# Minibinder variants against ribonuclease VapC

The target is the bacterial ribonuclease VapC.

Target sequence: MSGFAFDTNILIDLLRGFPQARTEIERAAGRGRVWISRTVWLEIMSKGEGEGLRRAQALLSGFGIDELDEEIADRAAALRRERPGLKSPDAIILATALTRGRVLVTRNVKDFPAAMPGIRVPYTL

Starting binder: DLEKLEDAEDAYYFYRKAFAKLMFEKGPKMSKEEKEAIKKRFLETIAKGEKLFAEIKKRVAAQ

The two are predicted to dock like this:
């Protein structure tokens, strides 16, 4: 029932070598499996080519992946009806985390303020 | 003591997530009064947890 799911911006920080992202992910990994949604996987894997893509794939192989299914899609649609400005990828990421019982770790404070239940904002840059 | 800080921090976030999941899944079927009662209890619990977390942080920092 426990677990942390990481948003795209945290993984990008990790790939860029930011120590704050490494510390956050290593802490979570020491306490259990770390997770990403398939949507986060897509966003990371779509940004690179060649060596960069291979490095991203190697990194992501250490994460559990929460797949998008009908239940999550339905709940993401409901989130968007409630919050029309929330883009589909973010709605799916949040719905995935809540449906799977993950705390969503993110720096996207615009859409996911730190006080919002279910959210952890671990650092600012 | 560092492990206790990390355990308390995890519990704080997992409790917040449990509330979010409850409201996300069951909130539409709740009355306004039920939602407010649950939200009040959540906020009271969060305040206690934040005080405990702050106290643990002070103890760790004093070492």
């Amino acid at each position: 029932m426990s677990g942390f799911a990481f948003d795209t911006n945290i993984l990008i920080d990790l790939l860029r070598g930011f120590p704050q992202a490494r510390t956050e992910i290593e802490r979570a990994a020491g306490r259990g499996r770390v997770w990403i949604s398939r949507t986060v996987w897509l966003e990371i894997m779509s940004k690179g080519e060649g060596e960069g893509l291979r490095r991203a794939q190697a990194l992501l192989s250490g994460f559990g992946i929460d797949e998008l299914d009908e239940e999550i899609a339905d709940r993401a649609a409901a989130l968007r009806r409630e919050r029309p400005g929330l883009k589909s990828p973010d709605a799916i990421i949040l719905a995935t985390a809540l449906t799977r019982g993950r705390v969503l770790v993110t720096r996207n404070v615009k859409d996911f303020p730190a006080a919002m239940p279910g959210i952890r904002v671990p650092y600012t840059l | 003591d560092l492990e206790k800080l990390e355990d308390a921090e995890d519990a704080y976030y997992f409790y917040r997530k449990a509330f979010a999941k409850l409201m996300f899944e069951k909130g539409p079927k709740m009355s306004k009064e039920e939602k407010e009662a649950i939200k009040k209890r959540f906020l009271e619990t969060i305040a206690k947890g934040e005080k405990l977390f702050a106290e643990i942080k002070k103890r760790v920092a004093a070492q």

All structures and binding outcomes here are predictions from a modelled interface, not measurements.

## Step 1: Asp10Phe and Phe19Ser

According to the prediction, the Asp10Phe/Phe19Ser variant binds worse than the starting binder, which remains the template for further swaps. On the binder's first helix, Asp10 forms salt bridges with target Arg27 and Arg31, while Phe19 rests against target Pro117. The variant cannot be placed reliably, and losing either the charge or the ring could be responsible.

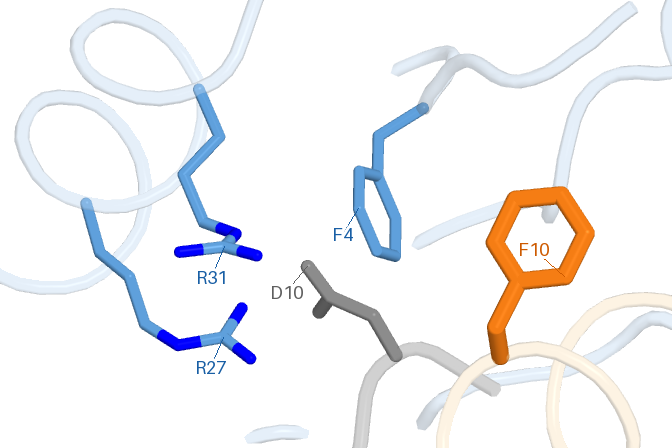
Asp10Phe overlaid on the template's pose, with the old side chain in gray, the new one in orange, and target Phe4, Arg27 and Arg31 in blue. Only one of the repeated predictions is pictured each time, with dashes for its possible hydrogen bonds; some don't hold up in repeat predictions, and the text doesn't count them.

## Step 2: Phe14Asn and Phe42Leu

Grafting Phe14Asn and Phe42Leu onto the template loosens its predicted grip. Binder Phe14 covers target Ser2, Gly3, Phe4 and Val103, and binder Phe42 reaches from the second helix to target Pro117. Both swaps remove aromatic surface, but without a dependable model of the complex their effects remain unclear.

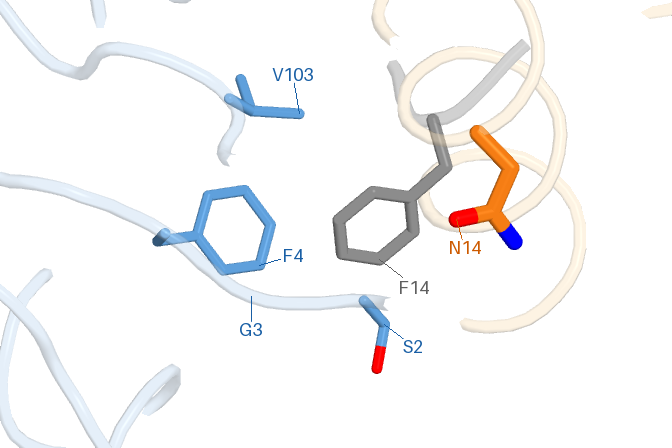
Phe14Asn overlaid on the template's pose, beside target Ser2, Gly3, Phe4 and Val103.

## Step 3: Asp10Pro and Tyr13Phe

The expected effect of Asp10Pro with Tyr13Phe on affinity is detrimental. Binder Tyr13 lies against target Val103, Ile119 and Arg120, and phenylalanine keeps its ring without the hydroxyl. No trustworthy bound arrangement emerges. Proline is the likelier cause, since it removes the acid facing target Arg27 and Arg31 and tends to disrupt helices.

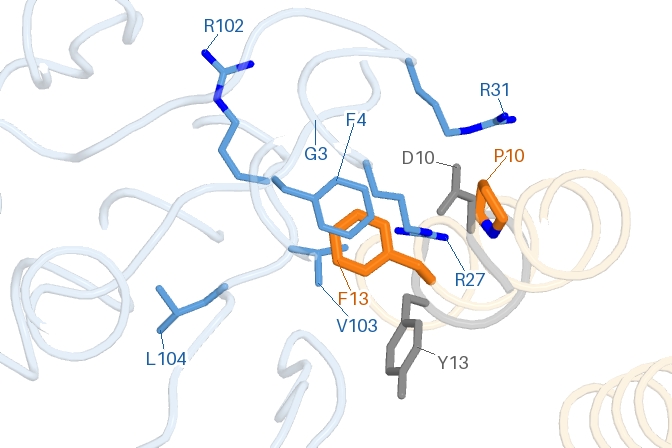
Tyr13Phe and Asp10Pro overlaid on the template's pose, near target Arg27, Arg31 and Val103.

## Step 4: Glu6Leu and Lys17Ala

Glu6Leu with Lys17Ala is likely a large improvement, and the variant becomes the template. Binder position 6 trades a salt bridge with target Arg31 for packing against target Arg27. Binder Ala17 still touches target Val103 but gives up lysine's contacts with target Gly101, Arg102 and Gly118. Binder Lys21 now meets target Gly101 and loses its hydrogen bond to the backbone of target Leu98.

Both new residues favor helices, and alanine may spare the cost of partly burying a charge. Neither swap can be credited alone.

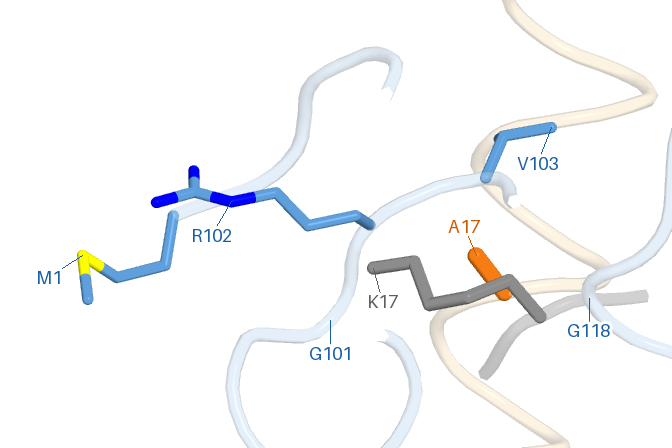
Lys17Ala beside target Gly101, Arg102, Val103 and Gly118.

## Step 5: Arg16Ile and Phe42Arg

The Arg16Ile/Phe42Arg variant is predicted to bind far worse than the template. Binder Arg16 hydrogen-bonds to the target backbone at Ala114, Met116 and Ile119, which an isoleucine side chain cannot do. Binder Arg42 puts a charge where a ring meets target Pro117. Either could hurt, though the variant's placement is too uncertain to tell.

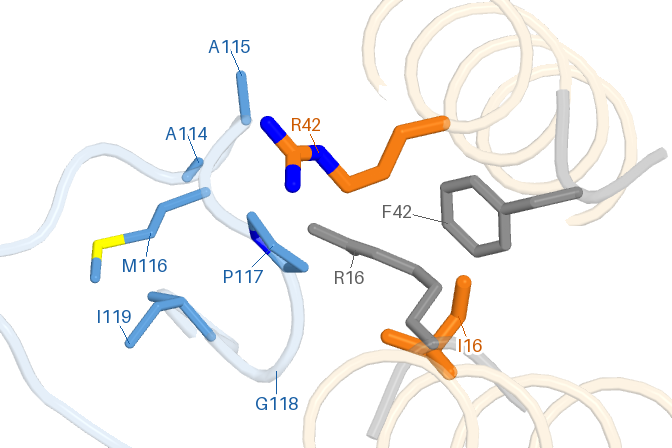
Arg16Ile and Phe42Arg at the target loop from Ala114 to Ile119.

## Step 6: Phe24Ser and Glu25Pro

Adding Phe24Ser and Glu25Pro to the template greatly loosens its modelled grip. Binder Phe24 sits among target Arg75, Leu79, Ala95 and Leu98, and binder Glu25 pairs with that same arginine. The model finds no convincing complex, plausibly because the swaps remove nonpolar surface and a charge while proline distorts the first helix.

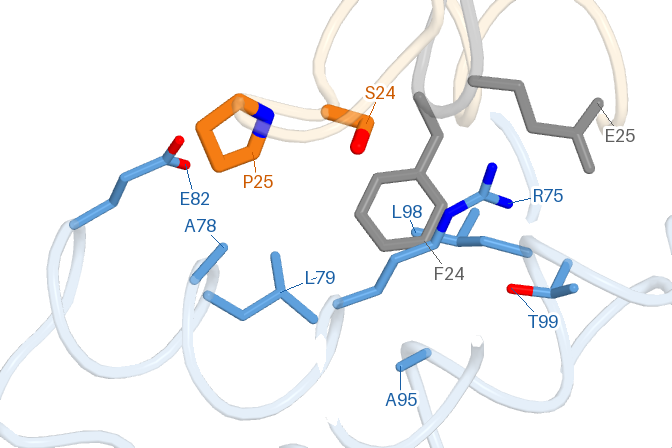
Phe24Ser and Glu25Pro overlaid on the template's pose, near target Arg75, Leu79, Ala95 and Leu98.

## Step 7: Arg16Lys and Phe24Leu

The computed effect of Arg16Lys with Phe24Leu on affinity is detrimental. Binder Lys16 leans on target Pro117 but makes none of arginine's hydrogen bonds to the backbone, suggesting that positive charge alone cannot replace the branched guanidinium group. Binder Leu24 keeps most of the ring's neighbors but falls short of target Ala95.

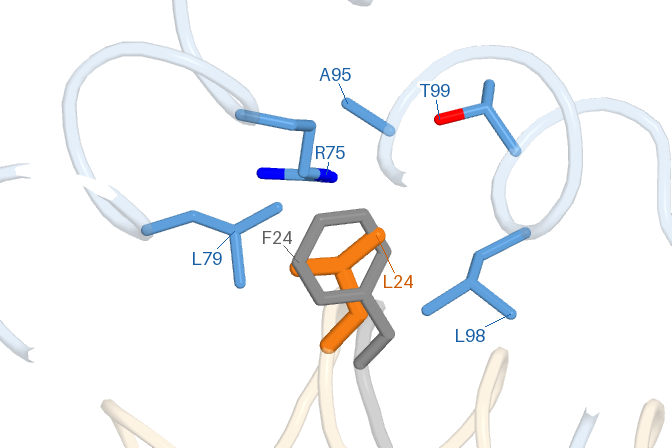
Phe24Leu among target Arg75, Leu79, Ala95 and Leu98.

## Step 8: Asp10Trp and Tyr13Glu

Asp10Trp with Tyr13Glu is likely a major setback. Binder Trp10 lies against target Phe4, Ala28 and Arg31, but the salt bridges to target Arg27 and Arg31 are gone. Binder Glu13 still touches target Val103 and gains a salt bridge with target Arg120. The new contacts apparently cannot make up for reversing the order of acid and ring.

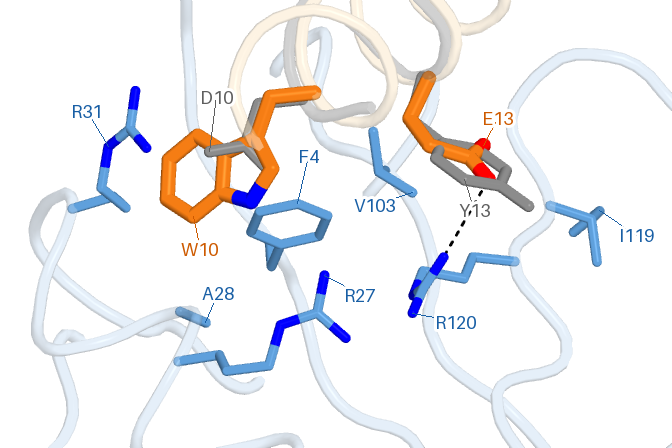
Asp10Trp and Tyr13Glu with target Phe4, Arg27, Arg31, Val103 and Arg120.

## Step 9: Phe19Tyr and Phe42Tyr

According to the prediction, the Phe19Tyr/Phe42Tyr variant binds better than the template, and it takes over that role. Both binder rings stay against target Pro117, and binder Tyr13 gains a hydrogen bond to target Arg120. Tyrosine preserves the aromatic face that suits proline while adding a polar edge. Neither new hydroxyl shows a bond to the target, so the benefit may be indirect.

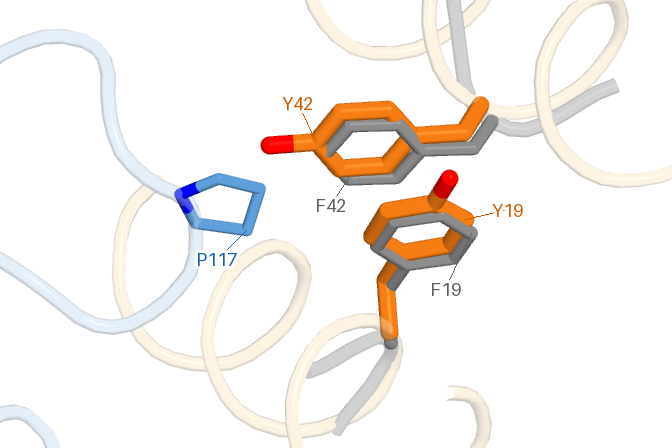
Phe19Tyr and Phe42Tyr around target Pro117.

## Step 10: Phe14Val and Ala17Thr

Grafting Phe14Val and Ala17Thr onto the template weakens its predicted hold. Binder Val14 leaves the ring's patch and touches only target Met1. Binder Thr17 spreads onto target Gly101 and Arg102, while binder Lys21 loses target Gly101 and binder Tyr13 loses its hydrogen bond. This echoes the earlier Lys17 and hints that position 17 is best kept small.

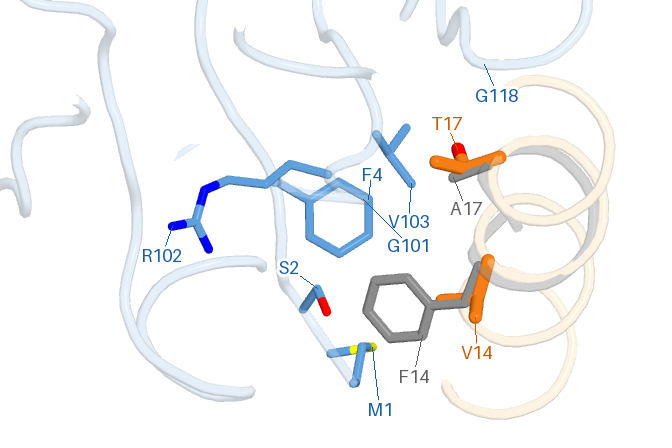
Ala17Thr and Phe14Val near target Met1, Gly101, Arg102 and Val103.

## Step 11: Phe14Asn and Phe24Ala

Essentially no effect on affinity is expected from Phe14Asn with Phe24Ala, and the template stays. Binder Asn14 hydrogen-bonds to target Ser2, binder Ala24 reaches only target Arg75, and binder Glu25 loses its salt bridge. The contacts do not explain why so much lost packing is tolerated, but neither ring appears indispensable.

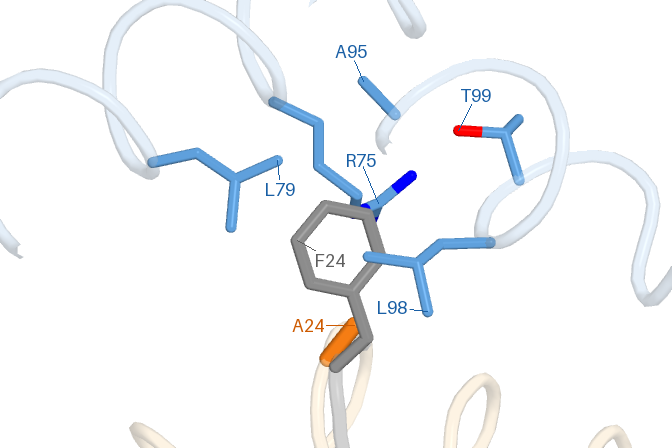
Phe24Ala facing target Arg75, Leu79, Ala95 and Leu98.

## Step 12: Tyr13Met and Phe14Gln

Tyr13Met with Phe14Gln is likely a large setback. Binder Met13 still contacts target Val103 and Arg120 but lacks the hydrogen bond, and binder Gln14 shifts to target Met1. Since step 11 tolerates a similar amide at position 14, the missing tyrosine is the more probable cause.

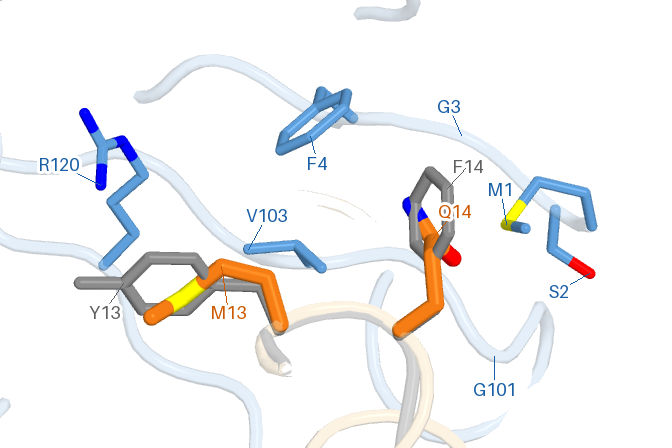
Phe14Gln and Tyr13Met beside target Met1, Phe4, Val103 and Arg120.

## Step 13: Tyr13Arg and Tyr42Phe

The Tyr13Arg/Tyr42Phe variant is computed to bind far worse than the template. It has no reliable bound position. Binder Phe42 already serves against target Pro117 in earlier templates, so suspicion falls on binder Arg13, which would replace a ring with a positive charge beside target Arg120.

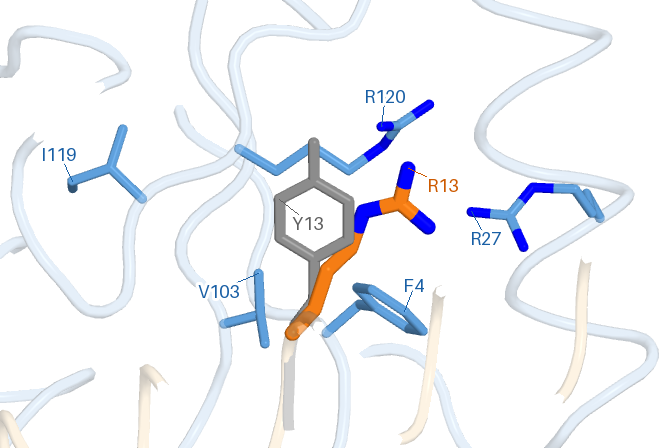
Tyr13Arg near target Arg27, Val103 and Arg120.

## Step 14: Phe14Val and Arg16Ile

Putting Phe14Val and Arg16Ile into the template sharply loosens its predicted grip. The model cannot settle on a complex. As in step 5, binder Ile16 lacks the donors that engage target Ala114, Met116 and Ile119. Both new side chains also branch close to the backbone, which may weaken the helix.

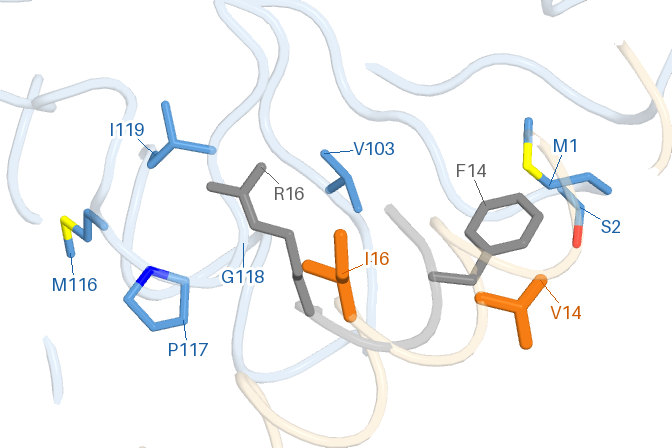
Arg16Ile and Phe14Val with target Val103, Met116, Pro117 and Ile119.

## Step 15: Glu25Leu and Tyr42Met

The predicted effect of Glu25Leu with Tyr42Met on affinity is unfavorable. Binder Leu25 rests on target Arg75 and Thr99 without a salt bridge, and binder Met42 only grazes target Pro117. Binder Tyr13 and Lys21 also lose hydrogen bonds. A new one from the binder backbone at Phe24 to target Arg75 seems insufficient compensation.

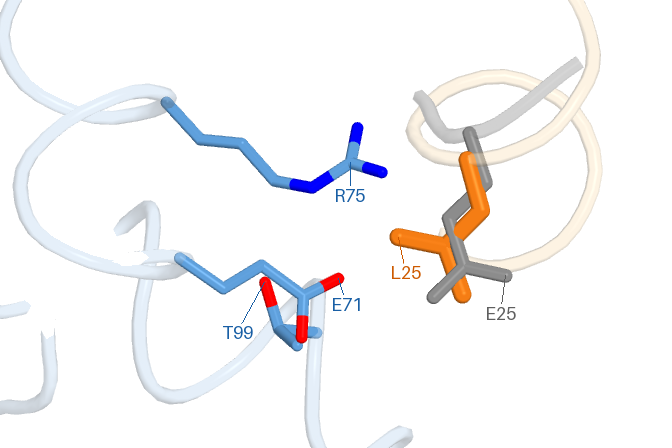
Glu25Leu beside target Glu71, Arg75 and Thr99.

## Step 16: Phe14Ala and Phe24Val

Phe14Ala with Phe24Val is likely a wash, and neither swap is kept. Binder Ala14 scarcely reaches target Val103, while binder Val24 retains target Arg75 and Leu98. Binder Glu9 and Tyr13 lose their polar links to target Arg120. As in step 11, the two phenylalanines seem to contribute less than their broad contacts imply.

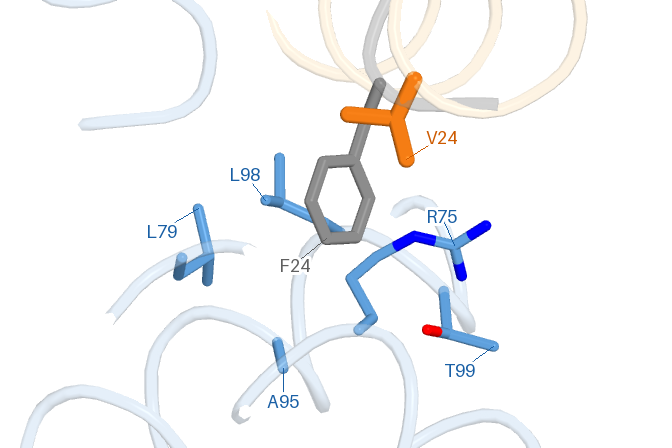
Phe24Val facing target Arg75, Leu79, Ala95 and Leu98.

## Step 17: Lys21Arg and Glu25Asp

According to the prediction, the Lys21Arg/Glu25Asp variant binds about as well as the template, which stays. Binder Arg21 keeps the hydrogen bond to the backbone of target Thr99, and binder Asp25 keeps the salt bridge with target Arg75. Some packing is lost, but preserving the charges and polar links may be enough.

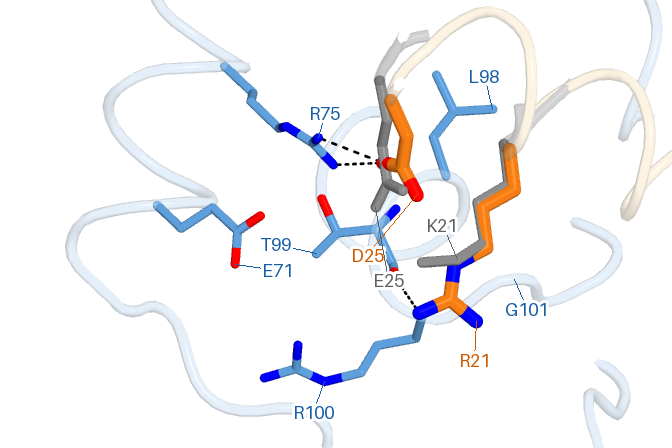
Lys21Arg and Glu25Asp near target Glu71, Arg75, Thr99 and Gly101.

## Step 18: Tyr13Asp and Phe14Arg

Grafting Tyr13Asp and Phe14Arg onto the template greatly weakens its modelled hold. Binder Asp13 pairs with target Arg120, and binder Arg14 hydrogen-bonds to the backbone of target Arg31. Meanwhile, binder Glu9 and Asp10 lose their respective salt bridges to those arginines. As in step 8, an acid looks a poor substitute for Tyr13.

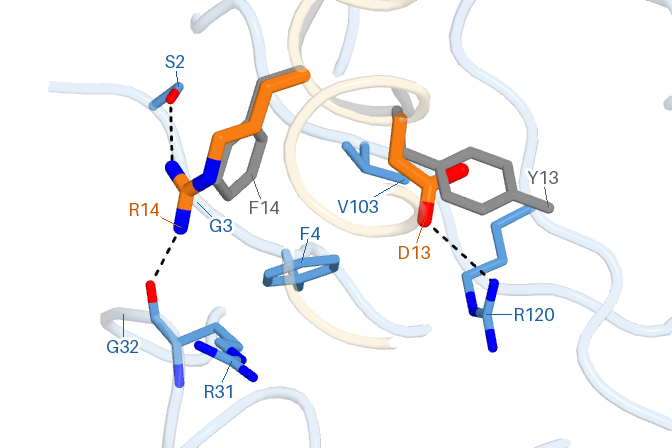
Phe14Arg and Tyr13Asp with target Phe4, Arg31, Val103 and Arg120.

## Step 19: Glu25Asp and Ile56Leu

The expected effect of Glu25Asp with Ile56Leu on affinity is beneficial, and both swaps are kept. The shorter binder Asp25 holds target Arg75 without lying close to the like-charged target Glu71, and the binder backbone at Phe24 gains a hydrogen bond to target Arg75. Binder position 56, on the second helix, has no consistent target contact before or after.

Reduced repulsion may help, but Asp25 also appears in the neutral step 17, so the contacts do not settle which swap matters.

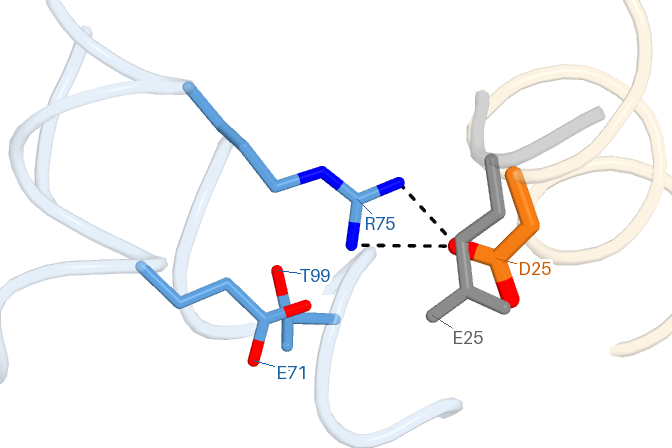
Glu25Asp beside target Glu71, Arg75 and Thr99.

## The combined swaps

The step 19 variant ranks highest and is predicted to bind far better than the start. It carries Glu6Leu, Lys17Ala, Phe19Tyr, Glu25Asp, Phe42Tyr and Ile56Leu.

Final binder: DLEKLLDAEDAYYFYRAAYAKLMFDKGPKMSKEEKEAIKKRYLETIAKGEKLFAELKKRVAAQ

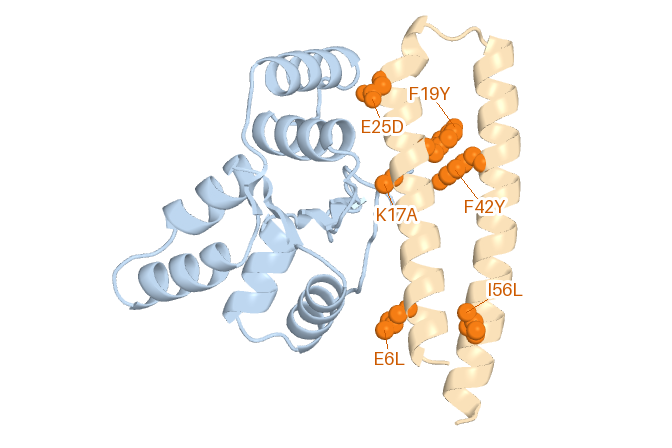
The final complex, with the target in pale blue, the binder in pale orange and the side chains that differ from the start as orange spheres.

## What VapC wants from a binder

The predictions most consistently favor keeping binder Tyr13 against target Val103 and Arg120, binder Arg16 bonded to the backbone of the target's Ala114 to Ile119 loop, and binder Asp10 paired with target Arg27 and Arg31. Every variant that replaces one of these ranks lower, although swaps always come in pairs, so individual roles are inferred. Binder Asp7 and Glu9 add further acids along this arginine-rich face.

Around that core, the favored binder has leucine at 6, a small residue at 17, and tyrosines at 19 and 42 that join Ala20 against target Pro117. It also has a basic hydrogen-bond donor at 21 for target Thr99 and a short acid at 25 for target Arg75. Binder positions 14 and 24 look more forgiving, since two variants shrink both without an evident predicted cost.

The predictions argue against charged residues or methionine at 13, lysine or isoleucine at 16, aromatic residues at 10, nonaromatic residues at 42, and proline in the first helix.